# Side-chain swaps in a nanobody against a Burkholderiales prolyl 4-hydroxylase-like protein

The target is a prolyl 4-hydroxylase alpha subunit-like protein of the 2OG-Fe(II) oxygenase family, from Burkholderiales.

Target sequence: MASTDHLIDTLADQGWVVCDNTIDATLRRHLYTQSTEAWATGAFQQAGIGRGATHILNTTIRGDTIFWIEPAQAFGASSDFLLWASGLRHELNRLLYTGLNSTEFHFARYPAGQGYKKHLDQHKDQRHRQISLVLYLNSDWIEADGGELCLYAAQDESQEIQRILPQPGRLVLFRSDLFPHEVLPCAQTRWSLTGWFRTDMAG

Starting nanobody (VHH), numbered sequentially along the chain: QVQLVESGGGLVQPRGSLRLSCAASGFTFSKLMMSWYRQAPGKEREMVSTISGSGSNTNYSDSVKGRFTISRDNAKNTVYLHMNSLKPEDTAVYYCNALFAANQPWGQGTQVTVSS

Here is the predicted structure of the unmutated complex.
């Protein structure tokens, strides 16, 4: 399993990182099972764009459904993931002085043909989310399945800097406010755990 | 305490050059990606350039590519912005930032004014 030291060093150095051996296959499988069981019970909801009065649902822009992992309700694999994420948050704060004080995570499901259009995070009042995390849950994924996460340069959103296939167990972290990104359409249902490390207060 | 102090701004004629400096203290400079931002009057602050902690990777906005060069001296805890072929639209207050020091306030910045 890759050390979190390398993950944190790379994230600090360039603002994004891809790791394939941080989350073990057993945890990935159990998270996948929890996600698919939650879907089967109808617990997922259509993901929106914006917040508060500007919150809208538009599947031509964002085509996933999500199920929030509430810490008080978390169990089994989702509880194990939250514990791991809490440890990572503490290490990020210790090593990088990030001031992260909370997290929020959800399961996400993209049906075949769906994606999420490139979004520009240019709103100053969206600064509470600092580090984005994506963990890919599918048991297999080939290049023809698509569904890539595309990261674009912070200074030039027309410049693609990474195209990341959602390989099983792959973990991606990136600075939430720096990298415009999109999810390309997938050829099979794409399952992930997605969320953010946050600062809810200055200082 | 963490501090970032920008300097080197001034009034310059079009096609002129300036070198901005950002002195950093109070954190582990060599591990962190650093950036330059600028803010023109009435506009939002925009990222101009980034440099990785090691200095091996640099990026530039389209508006400054080929004219500006970012560099760093980790022994001096300093990042630089070498600005050439300056244009009136480069007029702004320039700020540096450490991208993962989330509680880090912005510095006072350094004013660059390119006269026409």
């Amino acid at each position: 399993m890759a050390s979190t030291d390398h993950l944190i060093d790379t994230l600090a150095d360039q603002g994004w990182v891809v790791c394939d051996n941080t989350i073990d296959a057993t945890l990935r499988r159990h998270l996948y099972t929890q996600s698919t069981e939650a879907w089967a019970t109808g617990a997922f909801q259509q993901a929106g764009i914006g917040r508060g009065a500007t919150h809208i649902l538009n599947t031509t822009i964002r085509g996933d459904t999500i199920f929030w992992i509430e810490p008080a309700q978390a169990f089994g694999a989702s509880s194990d993931f939250l514990l791991w994420a809490s440890g990572l948050r503490h290490e990020l704060n210790r090593l990088l002085y990030t001031g992260l004080n909370s997290t929020e995570f959800h399961f996400a499901r993209y049906p075949a043909g769906q994606g999420y259009k490139k979004h520009l995070d240019q709103h100053k009042d969206q600064r509470h989310r600092q580090i984005s995390l994506v963990l890919y849950l599918n048991s297999d994924w080939i290049e023809a399945d698509g569904g890539e996460l595309c990261l674009y340069a912070a200074q030039d959103e027309s410049q693609e800097i990474q195209r990341i296939l959602p390989q099983p167990g792959r973990l991606v972290l990136f600075r939430s406010d720096l990298f415009p990104h999109e999810v390309l359409p997938c050829a099979q249902t794409r399952w992930s755990l997605t969320g953010w490390f946050r600062t809810d207060m200055a200082g | 305490q963490v501090q970032l102090v920008e300097s080197g701004g001034g009034l310059v004629q079009p096609r002129g050059s300036l070198r901005l400096s950002c002195a950093a203290s109070g954190f582990t400079f060599s591990k962190l990606m650093m950036s330059w931002y600028r803010q023109a009057p009435g506009k939002e602050r925009e990222m101009v350039s980034t440099i990785s902690g090691s200095g091996s990777n640099t990026n530039y906005s389209d508006s400054v590519k080929g004219r500006f060069t970012i560099s760093r001296d980790n022994a001096k805890n300093t990042v630089y912005l070498h600005m050439n072929s300056l244009k009136p639209e480069d007029t702004a207050v320039y700020y540096c930032n450490a991208l993962f020091a989330a509680n880090q306030p912005w510095g006072q910045g350094t004013q660059v004014t390119v006269s026409s």

All structures and outcomes are computed rather than measured, so every statement about binding is a prediction from a modelled interface.

## 1. Phe100→Asn

Binder Phe100, in CDR3, rests against target Leu11, Ala12, Gly15, Leu96, Thr98, Ile131 and Arg175. With Asn in its place, the modelled interface deteriorates sharply, and the starting sequence remains the working design. The variant has no reliable docked position. A small polar amide is probably a poor substitute for an aromatic ring on this largely nonpolar patch.

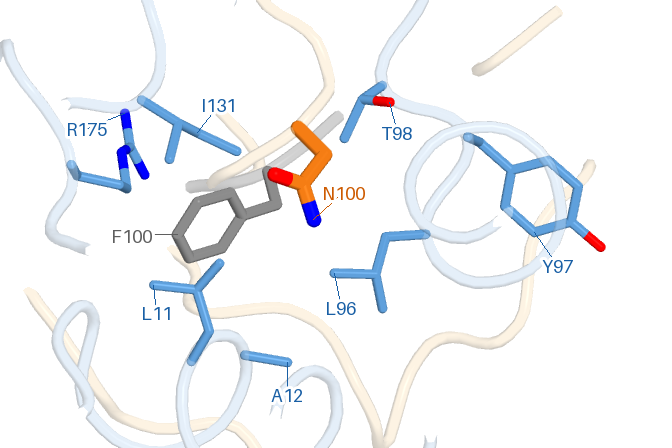
Phe100→Asn near target Leu11, Ala12, Leu96, Ile131 and Arg175, with the old side chain gray, the new one orange and target residues blue. Here and below, any dashes link polar atoms that lie close in one sampled model; the text goes by what most predictions agree on, which may be fewer bonds.

## 2. Asn59→Thr

In CDR2, binder Asn59 only grazes target Gln155. Thr is predicted to strengthen binding and is carried forward. It hydrogen-bonds to Gln155 through both backbone and side chain, possibly because its short, branched shape positions the hydroxyl well. Elsewhere, binder Lys31 gains a salt bridge with target Asp9, and binder Gly53 a backbone-to-backbone hydrogen bond with target Asp13.

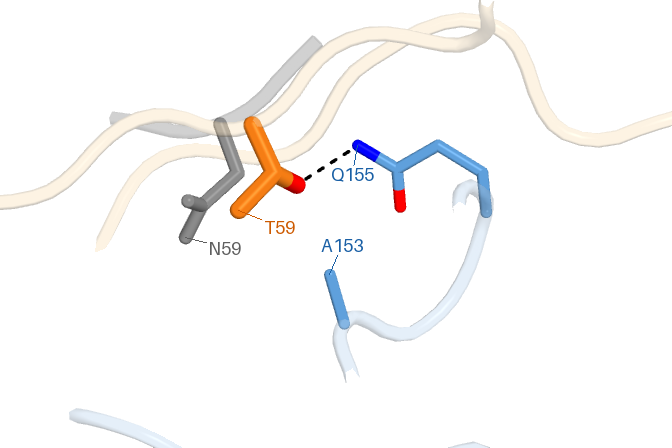
Asn59→Thr beside target Ala153 and Gln155.

## 3. Leu32→Met/Ser54→Arg

Binder Leu32, in CDR1, lightly contacts target Ala12 and Leu96, while the backbone of Ser54, in CDR2, hydrogen-bonds to target Asp13. The double variant is predicted to bind more tightly and becomes the working design.

Met32 settles against Leu96. Arg54 keeps the backbone bond, lies along Asp13 and forms a salt bridge with it. Binder Lys31 also gains a backbone bond to Asp13. Binder Leu99 trades its hydrogen bond to target Arg175 for packing, and Phe100 loses contact with target Gly15. A flexible nonpolar chain suits leucine and a cation suits aspartate, but neither swap can be credited alone.

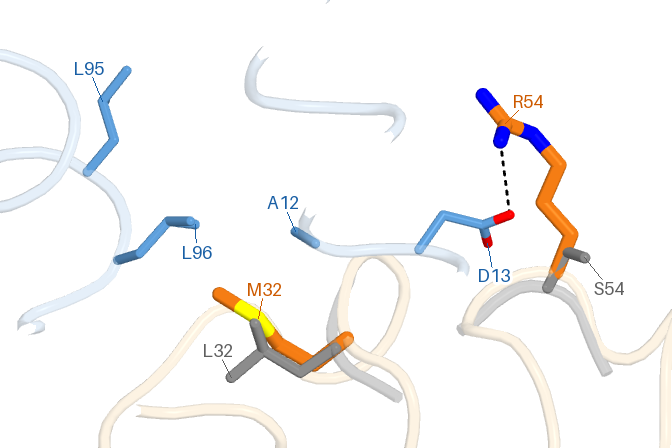
Leu32→Met/Ser54→Arg with target Ala12, Asp13, Leu95 and Leu96.

## 4. Gly53→Asn

Binder Gly53, in CDR2, holds target Asp13 through backbone hydrogen bonds. Asn is predicted to impair binding severely, so Gly stays. The variant cannot be placed on the target with confidence. This close approach may leave no room for a side chain, or may need a backbone shape that glycine adopts most easily.

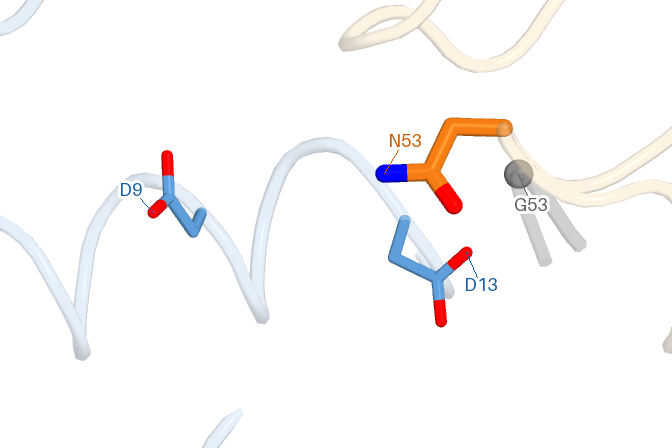
Gly53→Asn near target Asp9 and Asp13.

## 5. Phe100→Ile

In the current model, the ring of binder Phe100 leans on target Leu96. Ile is predicted to weaken binding and is dropped. It contacts both Leu96 and target Arg175, so lost partners do not explain the result. Ile does far less damage than Asn, suggesting that nonpolar character matters but does not fully replace a broad, flat ring.

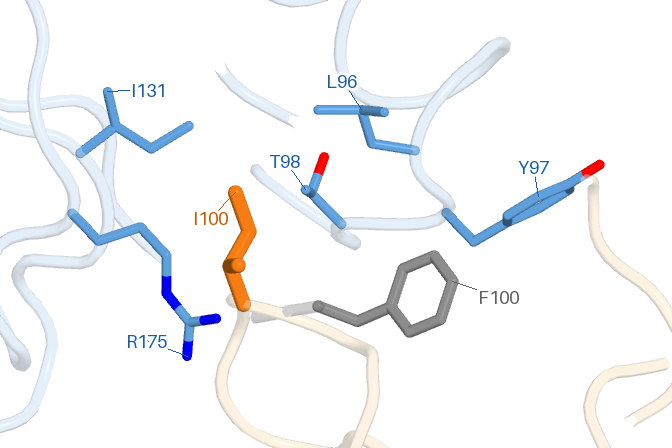
Phe100→Ile among target Leu96, Tyr97, Thr98, Ile131 and Arg175.

## 6. Leu99→Glu

Binder Leu99, in CDR3, sits against target Arg175 and Leu178. The swap to Glu is predicted to be harmful, and Leu is retained. Glu99 still contacts Leu178 and adds a salt bridge and a backbone hydrogen bond to Arg175. The cost of stripping water from a carboxylate in partly nonpolar surroundings may outweigh the new charge pair.

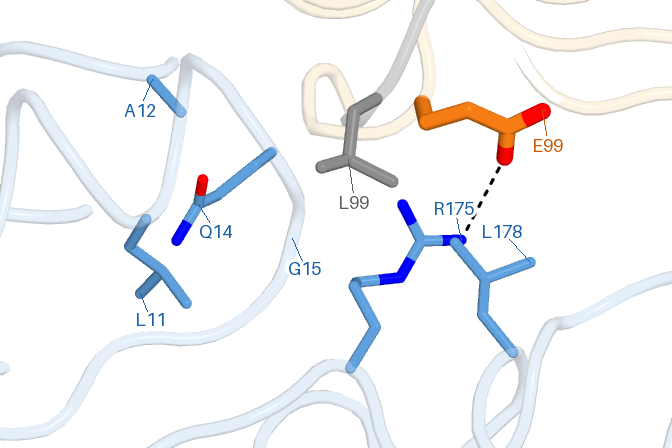
Leu99→Glu with target Ala12, Gly15, Arg175 and Leu178.

## 7. Met32→Arg

Binder Met32 makes nonpolar contact with target Leu96. With Arg there, the variant is predicted to bind more weakly and is set aside. Arg32 hydrogen-bonds to the Leu96 backbone instead of packing, and binder Leu99 loses its packing against target Arg175. A charged group seems less suited to this spot than a nonpolar one.

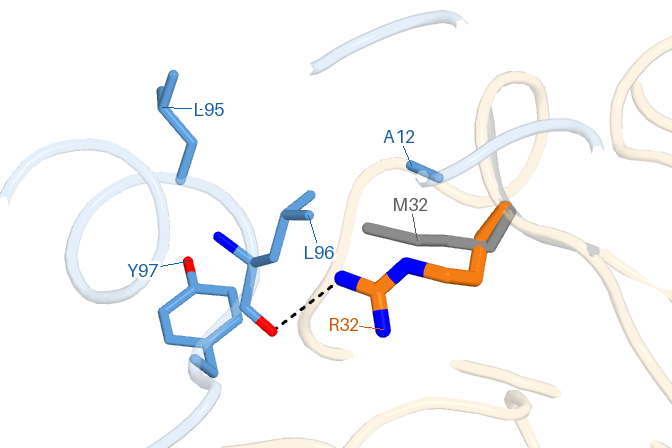
Met32→Arg near target Ala12, Leu95, Leu96 and Tyr97.

## 8. Phe100→Leu

This swap replaces the binder ring adjoining target Leu96 with an aliphatic chain. The modelled interface deteriorates, and the working design keeps Phe. Binder Leu100 still meets Leu96 and its backbone hydrogen-bonds to target Arg175, but binder Met32 loses contact with Leu96. As with Ile, a smaller hydrophobic group probably fills the site less well.

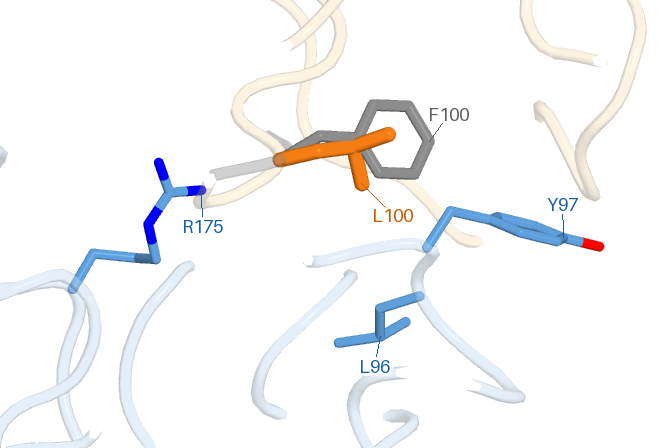
Phe100→Leu beside target Leu96, Tyr97 and Arg175.

## 9. Ala101→Pro

Binder Ala101, in CDR3, has no persistent contact with the target. With Pro, the modelled interface improves, and the swap joins the working design. Pro101 only brushes target Leu96, Tyr97 and Thr98. Binder Leu99 regains its backbone bond to target Arg175 and framework Met47 gains contact with target Ala154, although binder Met32 loses its packing against Leu96. Proline restricts the backbone, so it may help by holding the neighbouring Leu99 and Phe100 in place.

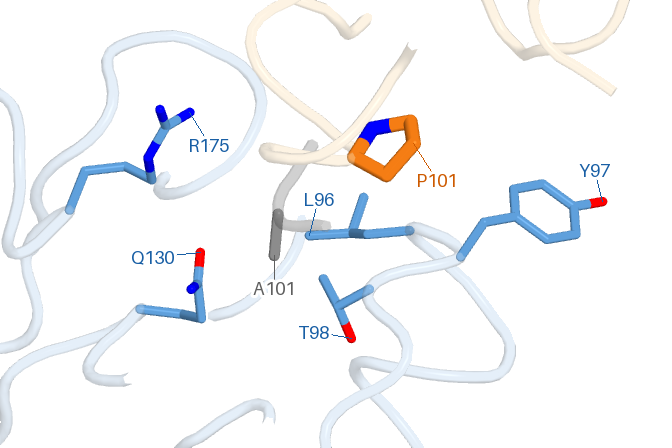
Ala101→Pro near target Leu96, Tyr97, Thr98, Gln130 and Arg175.

## 10. Phe100→Asn

Now followed by proline, binder Phe100 nestles among target Leu11, Ala12, Leu96, Thr98, Ile131 and Arg175. Asn is predicted to weaken binding greatly and is not adopted. It makes only glancing contact with Thr98 and Arg175. Binder Met32 picks up target Ala12, but framework Met47 and Ser61 lose their packing against target Ala154 and Gln155, respectively. The ring apparently steadies the whole pose, a role that proline cannot take over.

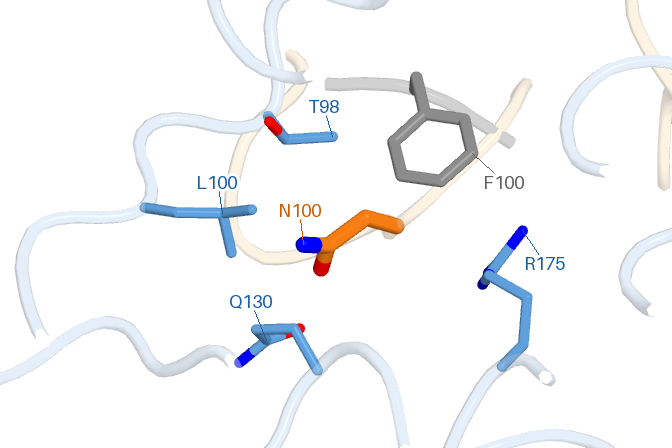
Phe100→Asn, with the old binder laid onto the new pose, near target Thr98, Leu100, Gln130 and Arg175.

## 11. Gln104→Gly

Binder Gln104, late in CDR3, makes no lasting target contact. Gly is predicted to impair binding, so Gln remains. Gly104 is also out of contact, and binder Phe27 gains packing against target Tyr97. The contacts do not explain the loss, though glycine may loosen the loop.

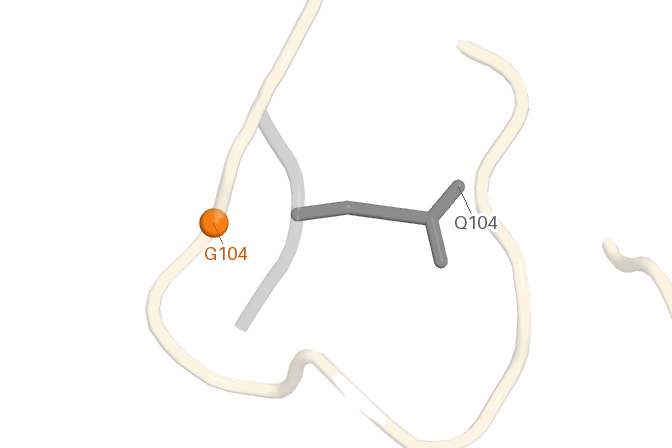
Gln104→Gly, with no target residue close enough to be drawn.

## 12. Gly26→Arg

In CDR1, binder Gly26 lies just within reach of target Tyr97. Arg is predicted to be harmless but no better, and the working design is unchanged. Arg26 finds no stable partner, which suggests a peripheral position. Binder Lys31 loses its packing and salt bridge with target Asp9, so that pair may be dispensable.

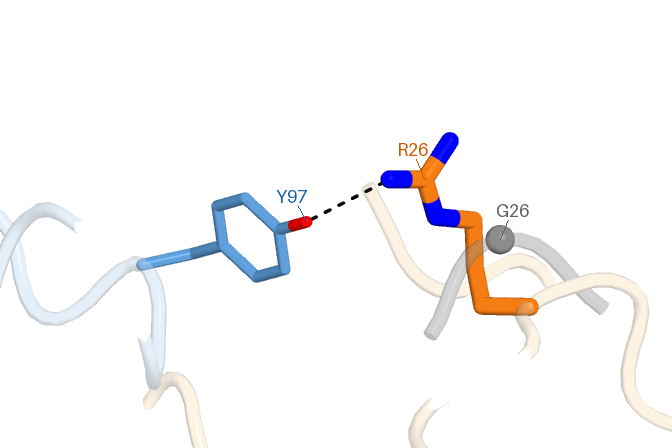
Gly26→Arg near target Tyr97.

## 13. Arg54→Lys

Binder Arg54 engages target Asp13 through packing, a salt bridge and a backbone hydrogen bond. Lys leaves predicted binding about the same, and Arg is kept. Lys54 preserves only the backbone bond. The salt bridge therefore appears unnecessary, although a positive charge near Asp13 could still help.

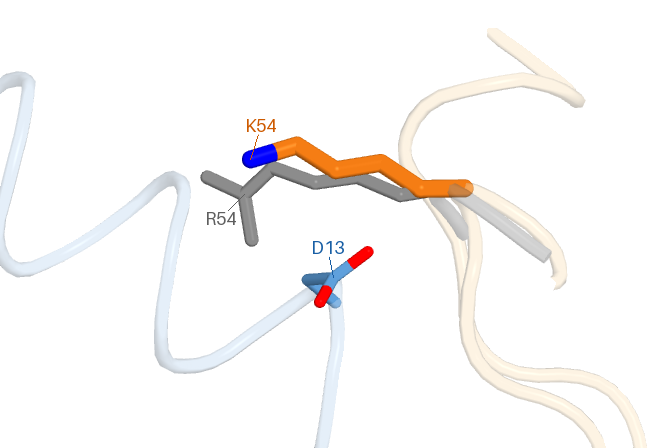
Arg54→Lys beside target Asp13.

## 14. Leu99→Met/Phe100→Asn

Binder Leu99 contacts target Ala12, Gly15 and Arg175, with a backbone bond to the last, while Phe100 covers the patch around target Leu11, Leu96 and Ile131. The double variant is predicted to bind much more weakly and is discarded.

Met99 keeps its Arg175 contacts but meets target Leu178 instead of Ala12 and Gly15. Asn100 merely skims target Leu96, Tyr97, Thr98 and Arg175, and binder Lys31 loses its packing against target Asp9. Asn100 alone causes a large loss in this background, so it probably suffices as an explanation, and the effect of Met99 remains unknown.

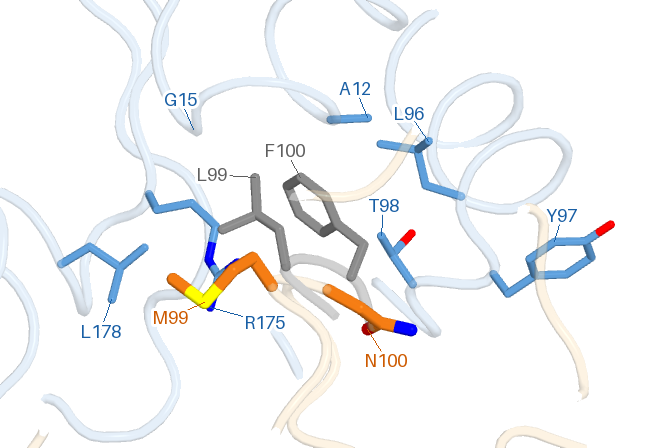
Leu99→Met/Phe100→Asn with target Ala12, Gly15, Leu96, Thr98, Arg175 and Leu178.

## 15. Pro101→Gln

Binder Pro101 sits lightly against target Leu96, Tyr97 and Thr98. With Gln, the modelled interface deteriorates markedly, so Pro stays. Gln101 keeps only a faint contact with Tyr97. Binder Met47 gains target Leu178 and loses Ala154, and binder Ser61 loses its packing against target Gln155. These distant changes fit a role for proline in shaping the loop. Since Ala was better tolerated, the longer polar chain may itself be unfavourable.

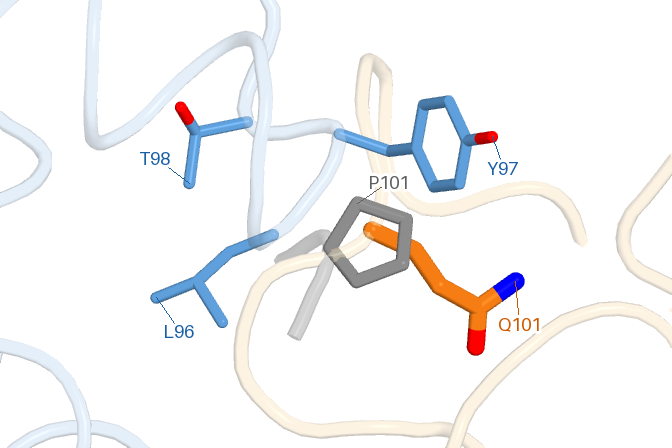
Pro101→Gln near target Leu96, Tyr97 and Thr98.

## Final design and what the predictions favor

The best design is variant 9, carrying Leu32→Met/Ser54→Arg/Asn59→Thr/Ala101→Pro. It is predicted to bind much more tightly than the starting nanobody, and its modelled interface is of moderate confidence.

Final sequence: QVQLVESGGGLVQPRGSLRLSCAASGFTFSKMMMSWYRQAPGKEREMVSTISGRGSNTTYSDSVKGRFTISRDNAKNTVYLHMNSLKPEDTAVYYCNALFPANQPWGQGTQVTVSS

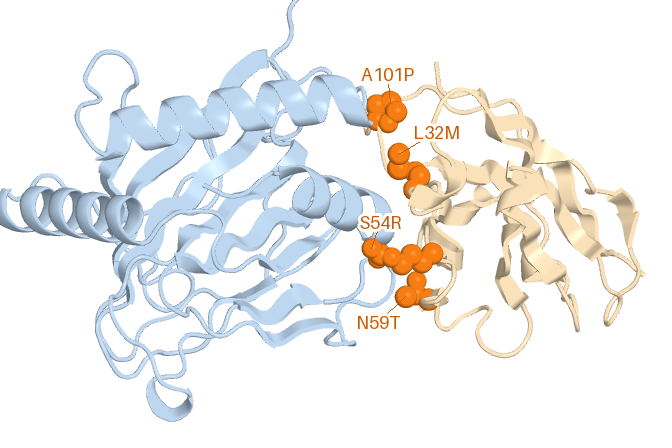
The final complex, with the target pale blue, the binder pale orange and side chains that differ from the start as orange spheres.

The predictions favor an aromatic anchor at binder position 100, where Phe covers target Leu11, Ala12, Leu96, Thr98, Ile131 and Arg175. They favor nonpolar Leu99 on one side of it and rigid Pro101 on the other.

Target Ala12 and Asp13 are held largely by backbone hydrogen bonds from binder Lys31, Met33, Gly53 and position 54. Here the models favor glycine at 53, accept Arg or Lys at 54, and prefer Met to Arg at 32. Target Gln155 suits the small hydrogen-bonding Thr59, supported by framework Met47 and Ser61. Binder Asp62 remains near the like-charged target Asp156, a possible liability that is untested.

The predictions argue most strongly against Asn at binder position 53 or 100 and Gln at 101. They also disfavor smaller aliphatic residues at 100, Gly at 104, and a charge at 32 or 99, even when it brings a new hydrogen bond or salt bridge.